# Fitting a helical minibinder to a YciI family protein

A charged protein surface poses a hard chemical problem: its side chains are already well solvated, and a binder must compensate for the water it displaces. The site on this target, a YciI family protein from Roseobacteraceae, combined a helical stretch rich in charged residues, acidic side chains on strands, and a partly hydrophobic loop.

Target sequence: MKFVILFEDAPDADPDTRKTHMTRHLDFLERHSDKIEAAGPLSDTARLGRDGMWIVEADAEEDVDRLVQEDPFWPTGLRKSYAIIKWTQVYAAGSRLIAPS

Starting minibinder, 94 residues: SREELLARMREQARRVSELMREFYDMRKAGASREELRAALRRTAAALERAKRLAGAAEASPADRYRVARRRRVLRRLAERSGLDFDEVREEVRR

Folding the sequences together gives this model.
């Protein structure tokens, strides 16, 4: 299964948190490259409380929860919350991933 | 049966994931080039088995894409360690 994870950052988080923990965060992403297909910050111009996003391949939502909580960013208090949204990927890298009909 | 082949394909894909993390951890721990190459070979073998099972099961385009994506990730991990992924993959394919 594939999931989109949307992160909301704590509004009063230390502004240096990302910088301080970035190397360990990037190492974590690389270690889980089999599951974490993509990750990055969002520019929340619509003010929807969506400050970061992952695309994750996992067997169950519970596996995604564990993965989020293993991230070095998690215990820092950077993230206020996250939403796990099941996603059907229909197109990627110039390929259709579903049959026509 | 197709369901049995798909289940075996998914088992091999899960093993690839475990082996990729082991490869990463060995690299970070300073494993030798010889040790990393052996780990890469084990990972590539599991991946090749998953690919063969996907073909035999007539797996969906989405399943084939997932196998191909893991191969691209493994290639990049190997390159960061100075290993030739294509050479190792050909050894596994014989």
């Amino acid at each position: 299964m594939k999931f989109v994870i949307l992160f909301e950052d704590a509004p009063d988080a230390d502004p240096d948190t990302r910088k301080t923990h970035m190397t360990r965060h990037l190492d974590f992403l690389e270690r889980h490259s089999d599951k974490i297909e993509a990750a990055g910050p969002l520019s929340d111009t619509a003010r929807l409380g969506r400050d970061g996003m992952w695309i994750v391949e996992a067997d169950a939502e519970e596996d995604v929860d564990r993965l989020v909580q293993e991230d070095p960013f998690w215990p820092t208090g950077l993230r206020k919350s996250y939403a796990i949204i099941k996603w059907t990927q229909v197109y990627a890298a110039g390929s259709r991933l579903i049959a026509p009909s | 049966s197709r369901e049995e082949l798909l289940a075996r394909m998914r088992e091999q894909a899960r093993r690839v994931s475990e082996l990729m993390r082991e490869f990463y951890d060995m690299r970070k721990a300073g494993a030798s080039r010889e040790e990393l190459r052996a780990a890469l070979r084990r990972t590539a073998a599991a991946l090749e088995r998953a690919k063969r099972l996907a073909g035999a099961a007539e797996a969906s385009p989405a399943d084939r894409y997932r196998v191909a994506r893991r191969r691209r990730v493994l290639r990049r991990l190997a390159e960061r360690s100075g290993l030739d992924f294509d050479e190792v993959r050909e050894e596994v394919r014989r």

All structures and outcomes here were computed rather than measured, so every effect on binding is a prediction.

The starting binder used its first and third helices. Helix 1 lay against the target's helical stretch from Asp27 to Lys35. Helix 3 also touched that stretch and extended to the target's strand residues Glu37 and Glu57 and loop residues Ala92 and Leu97. Each trial mutated the best design so far, called the parent sequence.

Trial 1. R21V and R69P were checked together in silico, and the result looked like a severe downgrade. In the parent, binder Arg21 lay against target Arg31 and formed a salt bridge with Asp34. Binder Arg69 paired with target Glu37 and Glu57 and hydrogen-bonded to the backbone of Ser33 and Asp34. The variant could not be placed reliably on the target. Proline cannot replace those bonds and tends to break helices, which made it a plausible cause, although the mutations were not separated. Both were discarded.

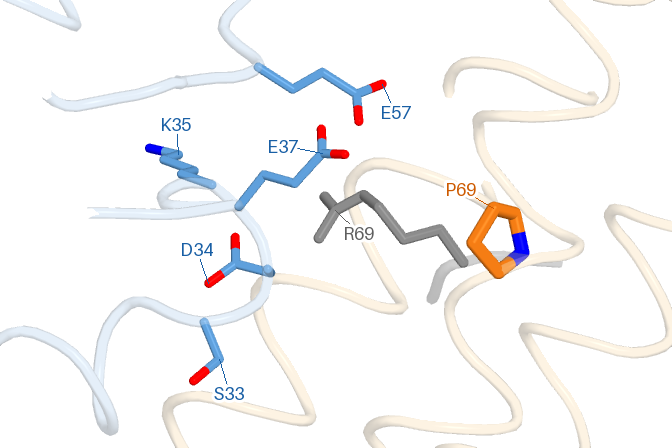
R69P laid onto the parent's pose, with the old side chain in gray, the new one in orange, and target Ser33, Asp34, Glu37 and Glu57 in blue. Dashes in these pictures mark polar contacts in a single prediction; a bond that most other predictions lack is treated as absent in the text.

Trial 2. For the variant carrying R21V, A45R, A62Q and R70K, the predicted verdict was an improved binder. Binder Val21 still touched target Arg31, giving up the salt bridge to Asp34 but also removing a positive charge near Lys35. On helix 3, Ala62 had only grazed target Leu97, whereas Gln62 packed against it and hydrogen-bonded to the backbone of target Gln89. Binder Lys70 paired with target Asp34, where arginine had paired with Glu57. Position 45, on helix 2, made no lasting contact, and binder Lys28 lost its salt bridge to target Asp27. No single mutation could be credited, but the tolerance of valine here pointed to proline as the trouble in trial 1. All four entered the parent sequence.

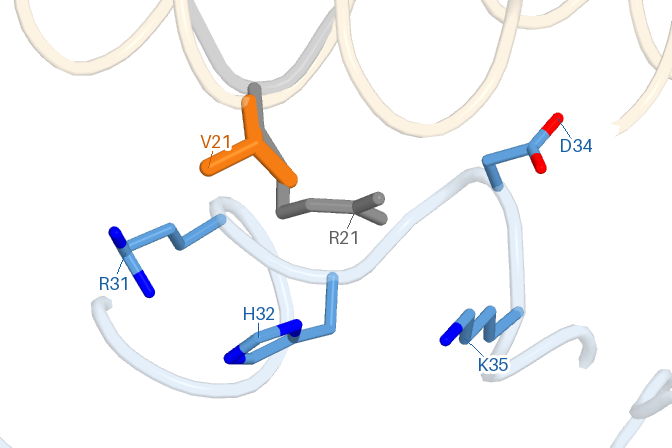
R21V beside target Arg31, His32, Asp34 and Lys35.

Trial 3. With R14K, the binder was expected to bind about as tightly as before. Arg14, on helix 1, had formed a salt bridge with target Asp59, while the shorter lysine found no steady partner. Binder Lys28 regained its pairing with target Asp27, so either one bridge offset the other or neither contributed much. The parent kept Arg14.

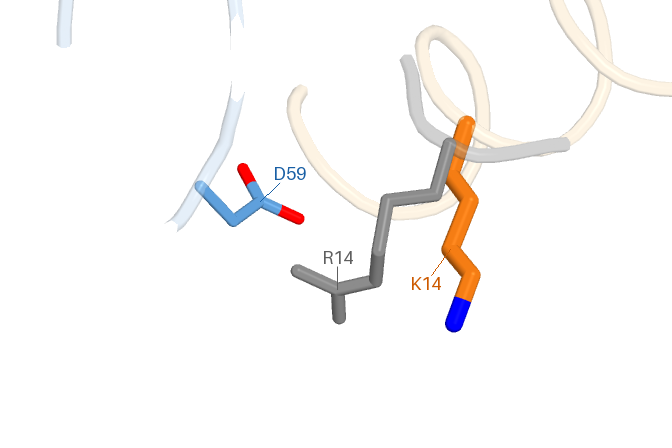
R14K beside target Asp59.

Trial 4. Once Y24Q and R66H were introduced, the modelled interaction weakened sharply. Binder Tyr24 had rested against target Glu30 and Arg31 and hydrogen-bonded to the backbone of Asp27, while binder Arg66 had paired with target Glu57. No dependable complex emerged for the variant. Glutamine lacks the broad aromatic face of tyrosine, and histidine is short and mostly neutral, so either change could have contributed. The pair was rejected.

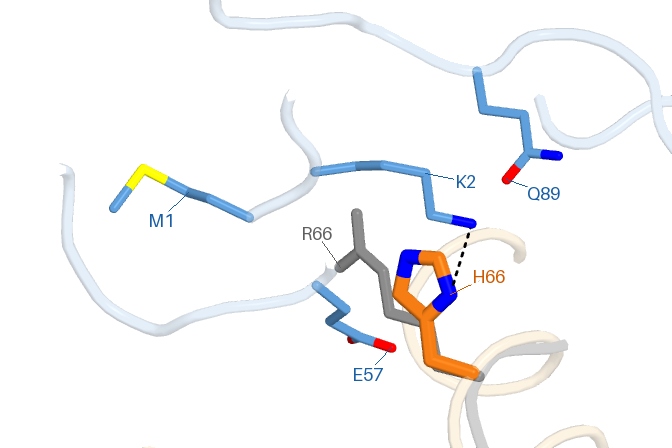
R66H near target Met1, Lys2, Glu57 and Gln89.

Trial 5. The variant with A50F and R66N was assessed next, and its predicted binding was stronger than the parent's. Binder Arg66 had paired with target Glu57 but also sat near the like charge of target Lys2. Neutral Asn66 hydrogen-bonded to that lysine, plausibly turning a repulsion into an attraction. Binder Lys70 added a salt bridge to target Glu57, and binder Gln62 a hydrogen bond to the backbone of target Leu97. Hydrogen bonds from binder Ser17 to target Asp34 and binder Arg69 to target Ser33 were lost. Position 50, on helix 2, made no steady contact, though an indirect effect could not be excluded. Both mutations were carried forward.

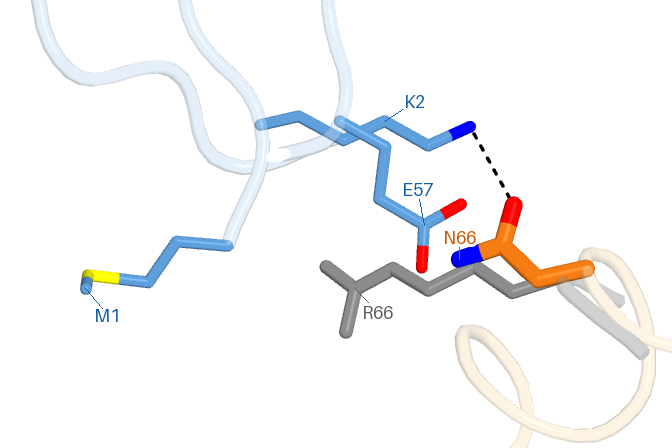
R66N near target Met1, Lys2 and Glu57.

Trial 6. Checked in silico, Q12E looked like a wash. Neither glutamine nor glutamate at this helix 1 position engaged the target, which probably explained why the added charge mattered little. The parent sequence was unchanged.

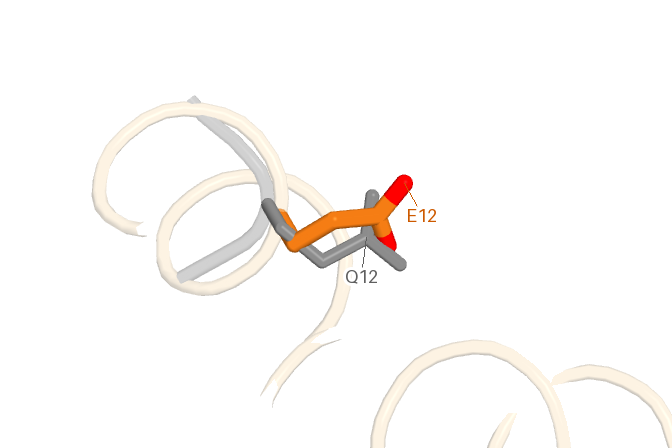
Q12E, with no target residue close enough to be drawn.

Trial 7. For V21R, K28M, Q62A and K70R together, the computed verdict was an impaired binder. Binder Arg21 recovered its salt bridge to target Asp34 and hydrogen-bonded to His32, but lay close to the target's positive Arg31 and Lys35. Binder Ala62 lost both hydrogen bonds to the target loop, Arg70 paired with target Glu57 alone, and Met28 lost a marginal contact with target Asp27. The two hydrogen bonds lost in trial 5 returned, evidently without making up the difference. Three of these mutations reversed trial 2, supporting those earlier changes as a group. None of the four was kept.

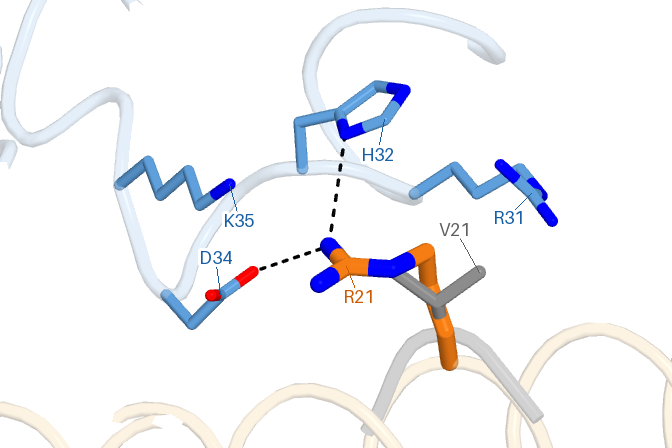
V21R beside target Arg31, His32, Asp34 and Lys35.

Trial 8. With R94Q, the binder was expected to hold the target about as tightly as the parent did. This C-terminal residue had no steady contact with the target in either form, and the mutation was not retained.

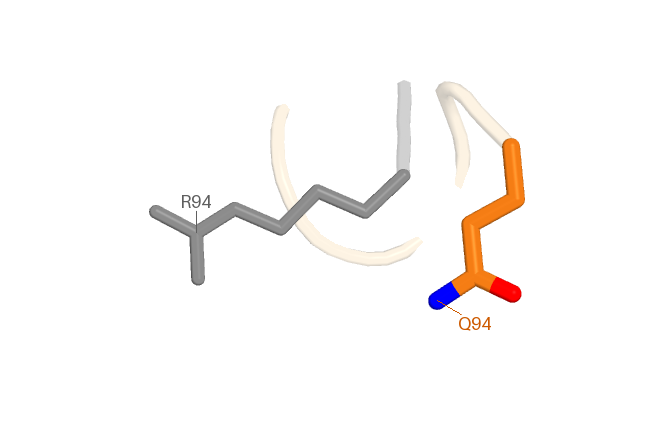
R94Q, with no target residue near enough to show.

Trial 9. Once G55E was introduced on helix 2, the modelled interaction persisted essentially unaltered. Neither residue engaged the target. A hydrogen bond appeared between binder Asn66 and target Glu57 without evident benefit, and the parent kept Gly55.

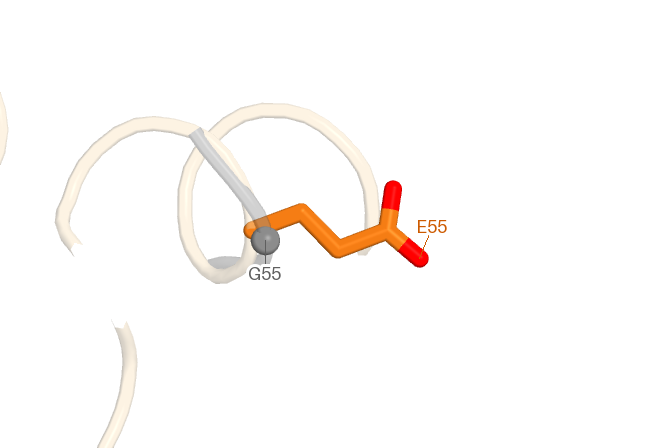
G55E, with no target residue within drawing distance.

Trial 10. When Q62E was assessed, its predicted binding was far weaker than the parent's. Binder Gln62 had hydrogen-bonded to the backbone of target Gln89 and Leu97, and the variant had no well-defined binding mode. Glutamate has nearly the same shape as glutamine, but its side chain cannot donate a hydrogen bond and is costly to remove from water. The result therefore suggested that this loop favored the neutral amide. Gln62 stayed.

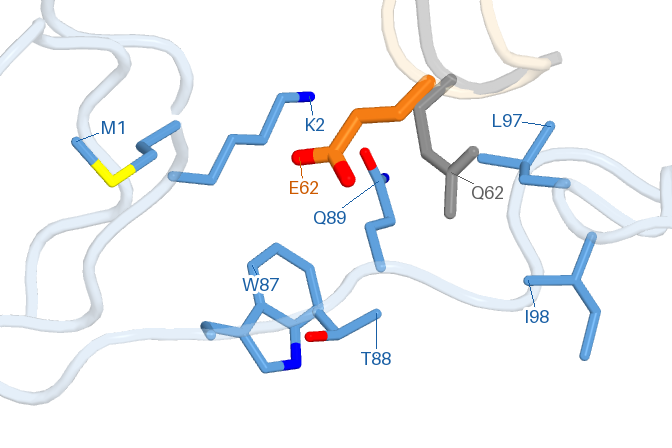
Q62E laid onto the parent's pose, near target Lys2, Thr88, Gln89 and Leu97.

Trial 11. D25W, checked in silico, looked like a large downgrade. Asp25, on helix 1, had formed a salt bridge with target Arg31, and the variant gave no trustworthy complex. Loss of the complementary charge, the bulk of the indole ring, or both may have been responsible. The mutation was dropped.

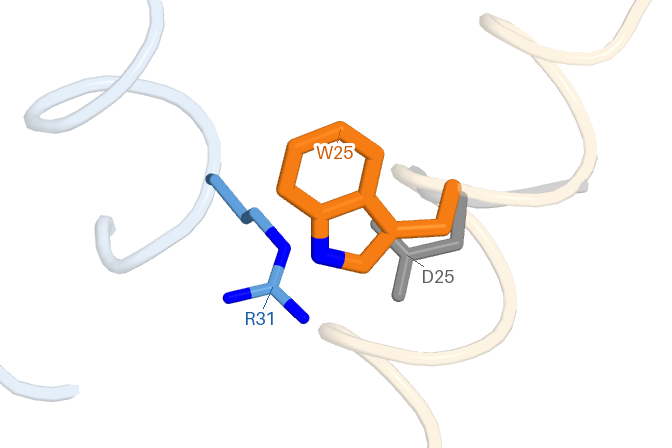
D25W laid onto the parent's pose, beside target Arg31.

Trial 12. For D25P, Y65R, V73L and R80N, the predicted verdict was a greatly impaired binder. Binder Asp25 and Arg80 had paired with target Arg31 and Glu30, respectively. Binder Tyr65 had covered target Gln89, Ala92 and Leu97, and binder Val73 had touched target Ser33. The variant removed two salt-bridging side chains, put proline in a helix and replaced an aromatic ring with a charge. With no reliable structure, the damage could not be apportioned, and the parent stood.

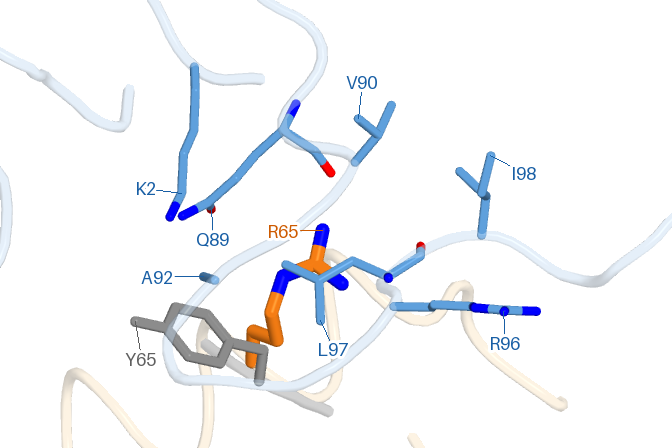
Y65R laid onto the parent's pose, near target Gln89, Ala92, Arg96 and Leu97.

Trial 13. With S17N, D25Y, Y65I and R80Y, the binder was expected to bind much less tightly. Binder Ser17 had sat against target Asp34, where asparagine would need more room. The two new tyrosines could not replace the salt bridges to target Arg31 and Glu30, and isoleucine offered less reach toward the target loop. Any of these might have explained why the variant found no convincing placement. All were discarded.

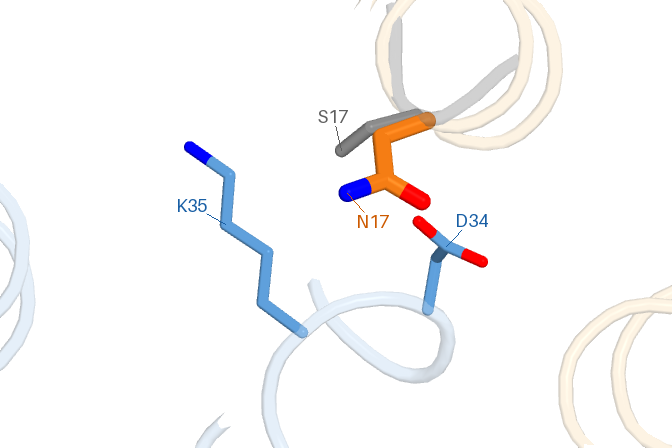
S17N laid onto the parent's pose, beside target Asp34 and Lys35.

Trial 14. Once Q62W was introduced, the modelled interaction weakened greatly. Binder Gln62 had fitted against target Leu97 while bonding to the loop backbone, but the tryptophan variant could not be positioned with confidence. Its large, rigid ring probably could not reproduce that fit, and the parent kept glutamine.

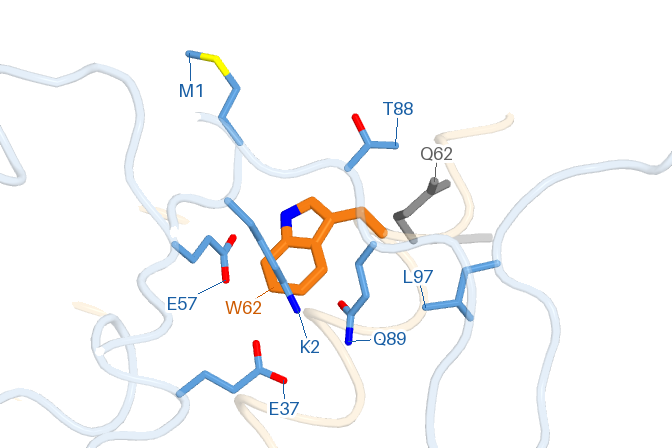
Q62W laid onto the parent's pose, near target Lys2, Thr88, Gln89 and Leu97.

Trial 15. The Q62M variant was assessed, and its predicted binding was weaker than the parent's. Binder Met62 packed against target Gln89 and Leu97 and made a main-chain hydrogen bond with Leu97, but the bond to Gln89 was gone. New hydrogen bonds from binder Ser17 to target Asp34 and binder Tyr65 to target Glu37 did not compensate. The loss was milder than with glutamate or tryptophan, suggesting that a neutral, flexible chain fitted here but that the amide supplied something more. Methionine was not adopted.

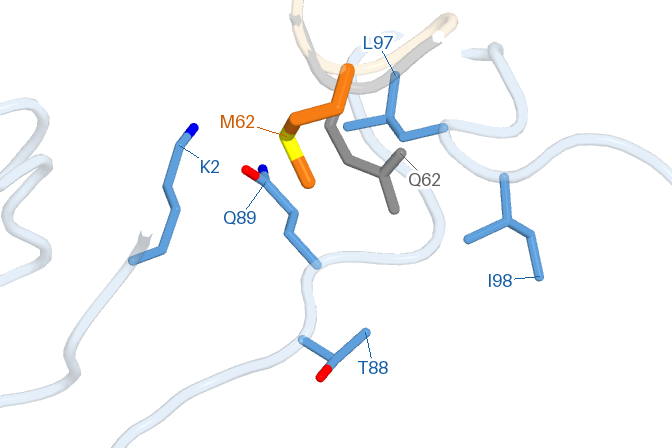
Q62M near target Thr88, Gln89, Leu97 and Ile98.

Trial 16. Checked in silico, Y24V with R80E looked like a major downgrade. Valine was probably too short to reproduce the contacts of binder Tyr24 with target Asp27, Glu30 and Arg31. Glutamate at binder position 80 would face the like charge of target Glu30, formerly its salt-bridge partner. No reliable complex was available to confirm either inference, and neither mutation was kept.

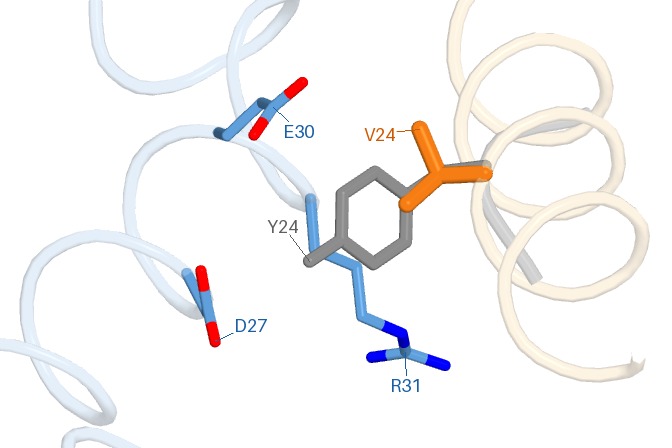
Y24V laid onto the parent's pose, beside target Asp27, Glu30 and Arg31.

Trial 17. For M20S, the computed verdict was an improved binder. Met20, on helix 1, had pressed against target Asp34, whereas serine scarcely reached it. Binder Asn66 also switched its hydrogen bond from target Lys2 to Glu57. These contacts did not clearly explain the gain, although a small polar residue may have left the Asp34 carboxylate better solvated. The mutation was carried forward.

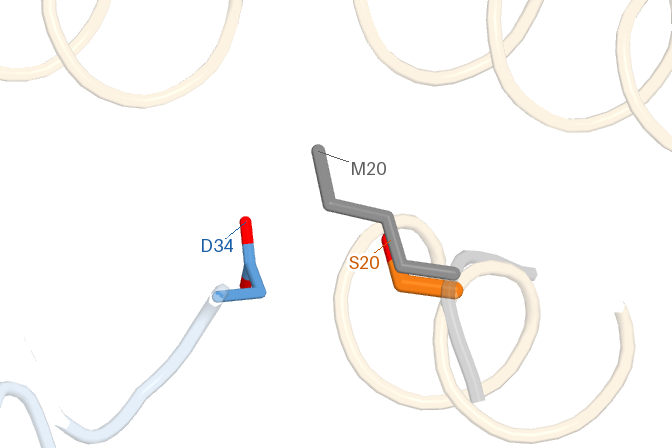
M20S beside target Asp34.

The design from trial 17 was the best overall. It carried M20S, R21V, A45R, A50F, A62Q, R66N and R70K, had a confidently modelled interface, and was predicted to be a far better binder than the starting design.

Final sequence: SREELLARMREQARRVSELSVEFYDMRKAGASREELRAALRRTARALERFKRLAGAAEASPQDRYNVARKRRVLRRLAERSGLDFDEVREEVRR

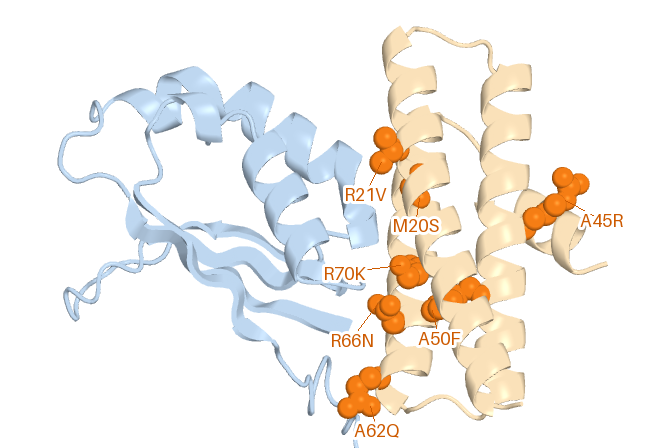
The final complex, with the target in pale blue, the binder in pale orange, and side chains that differ from the start as orange spheres.

Taken together, the predictions favored a binder that matched the target's charges locally. On helix 1, this meant an acid at position 25 for target Arg31, with Tyr24 lying across target Glu30 and Arg31. Serine was preferred to methionine at position 20. On helix 3, Arg69, Lys70 and Arg80 met the target's acidic Glu30, Asp34, Glu37 and Glu57, while Gln62 and Tyr65 held the loop around target Gln89 and Leu97. Neutral Val21 and Asn66 featured in the better designs, at places where the target's acids had basic neighbors. Single mutations supported the preferences for Ser20, Asp25 and especially the amide of Gln62; the others rested on contacts and combined mutations.

The predictions disfavored an acid or a bulky ring at binder position 62 and tryptophan at 25, as well as combinations that put proline in an interface helix or removed Tyr24, Tyr65 or Arg80. The mutations tried at binder positions 12, 14, 55 and 94 made little predicted difference.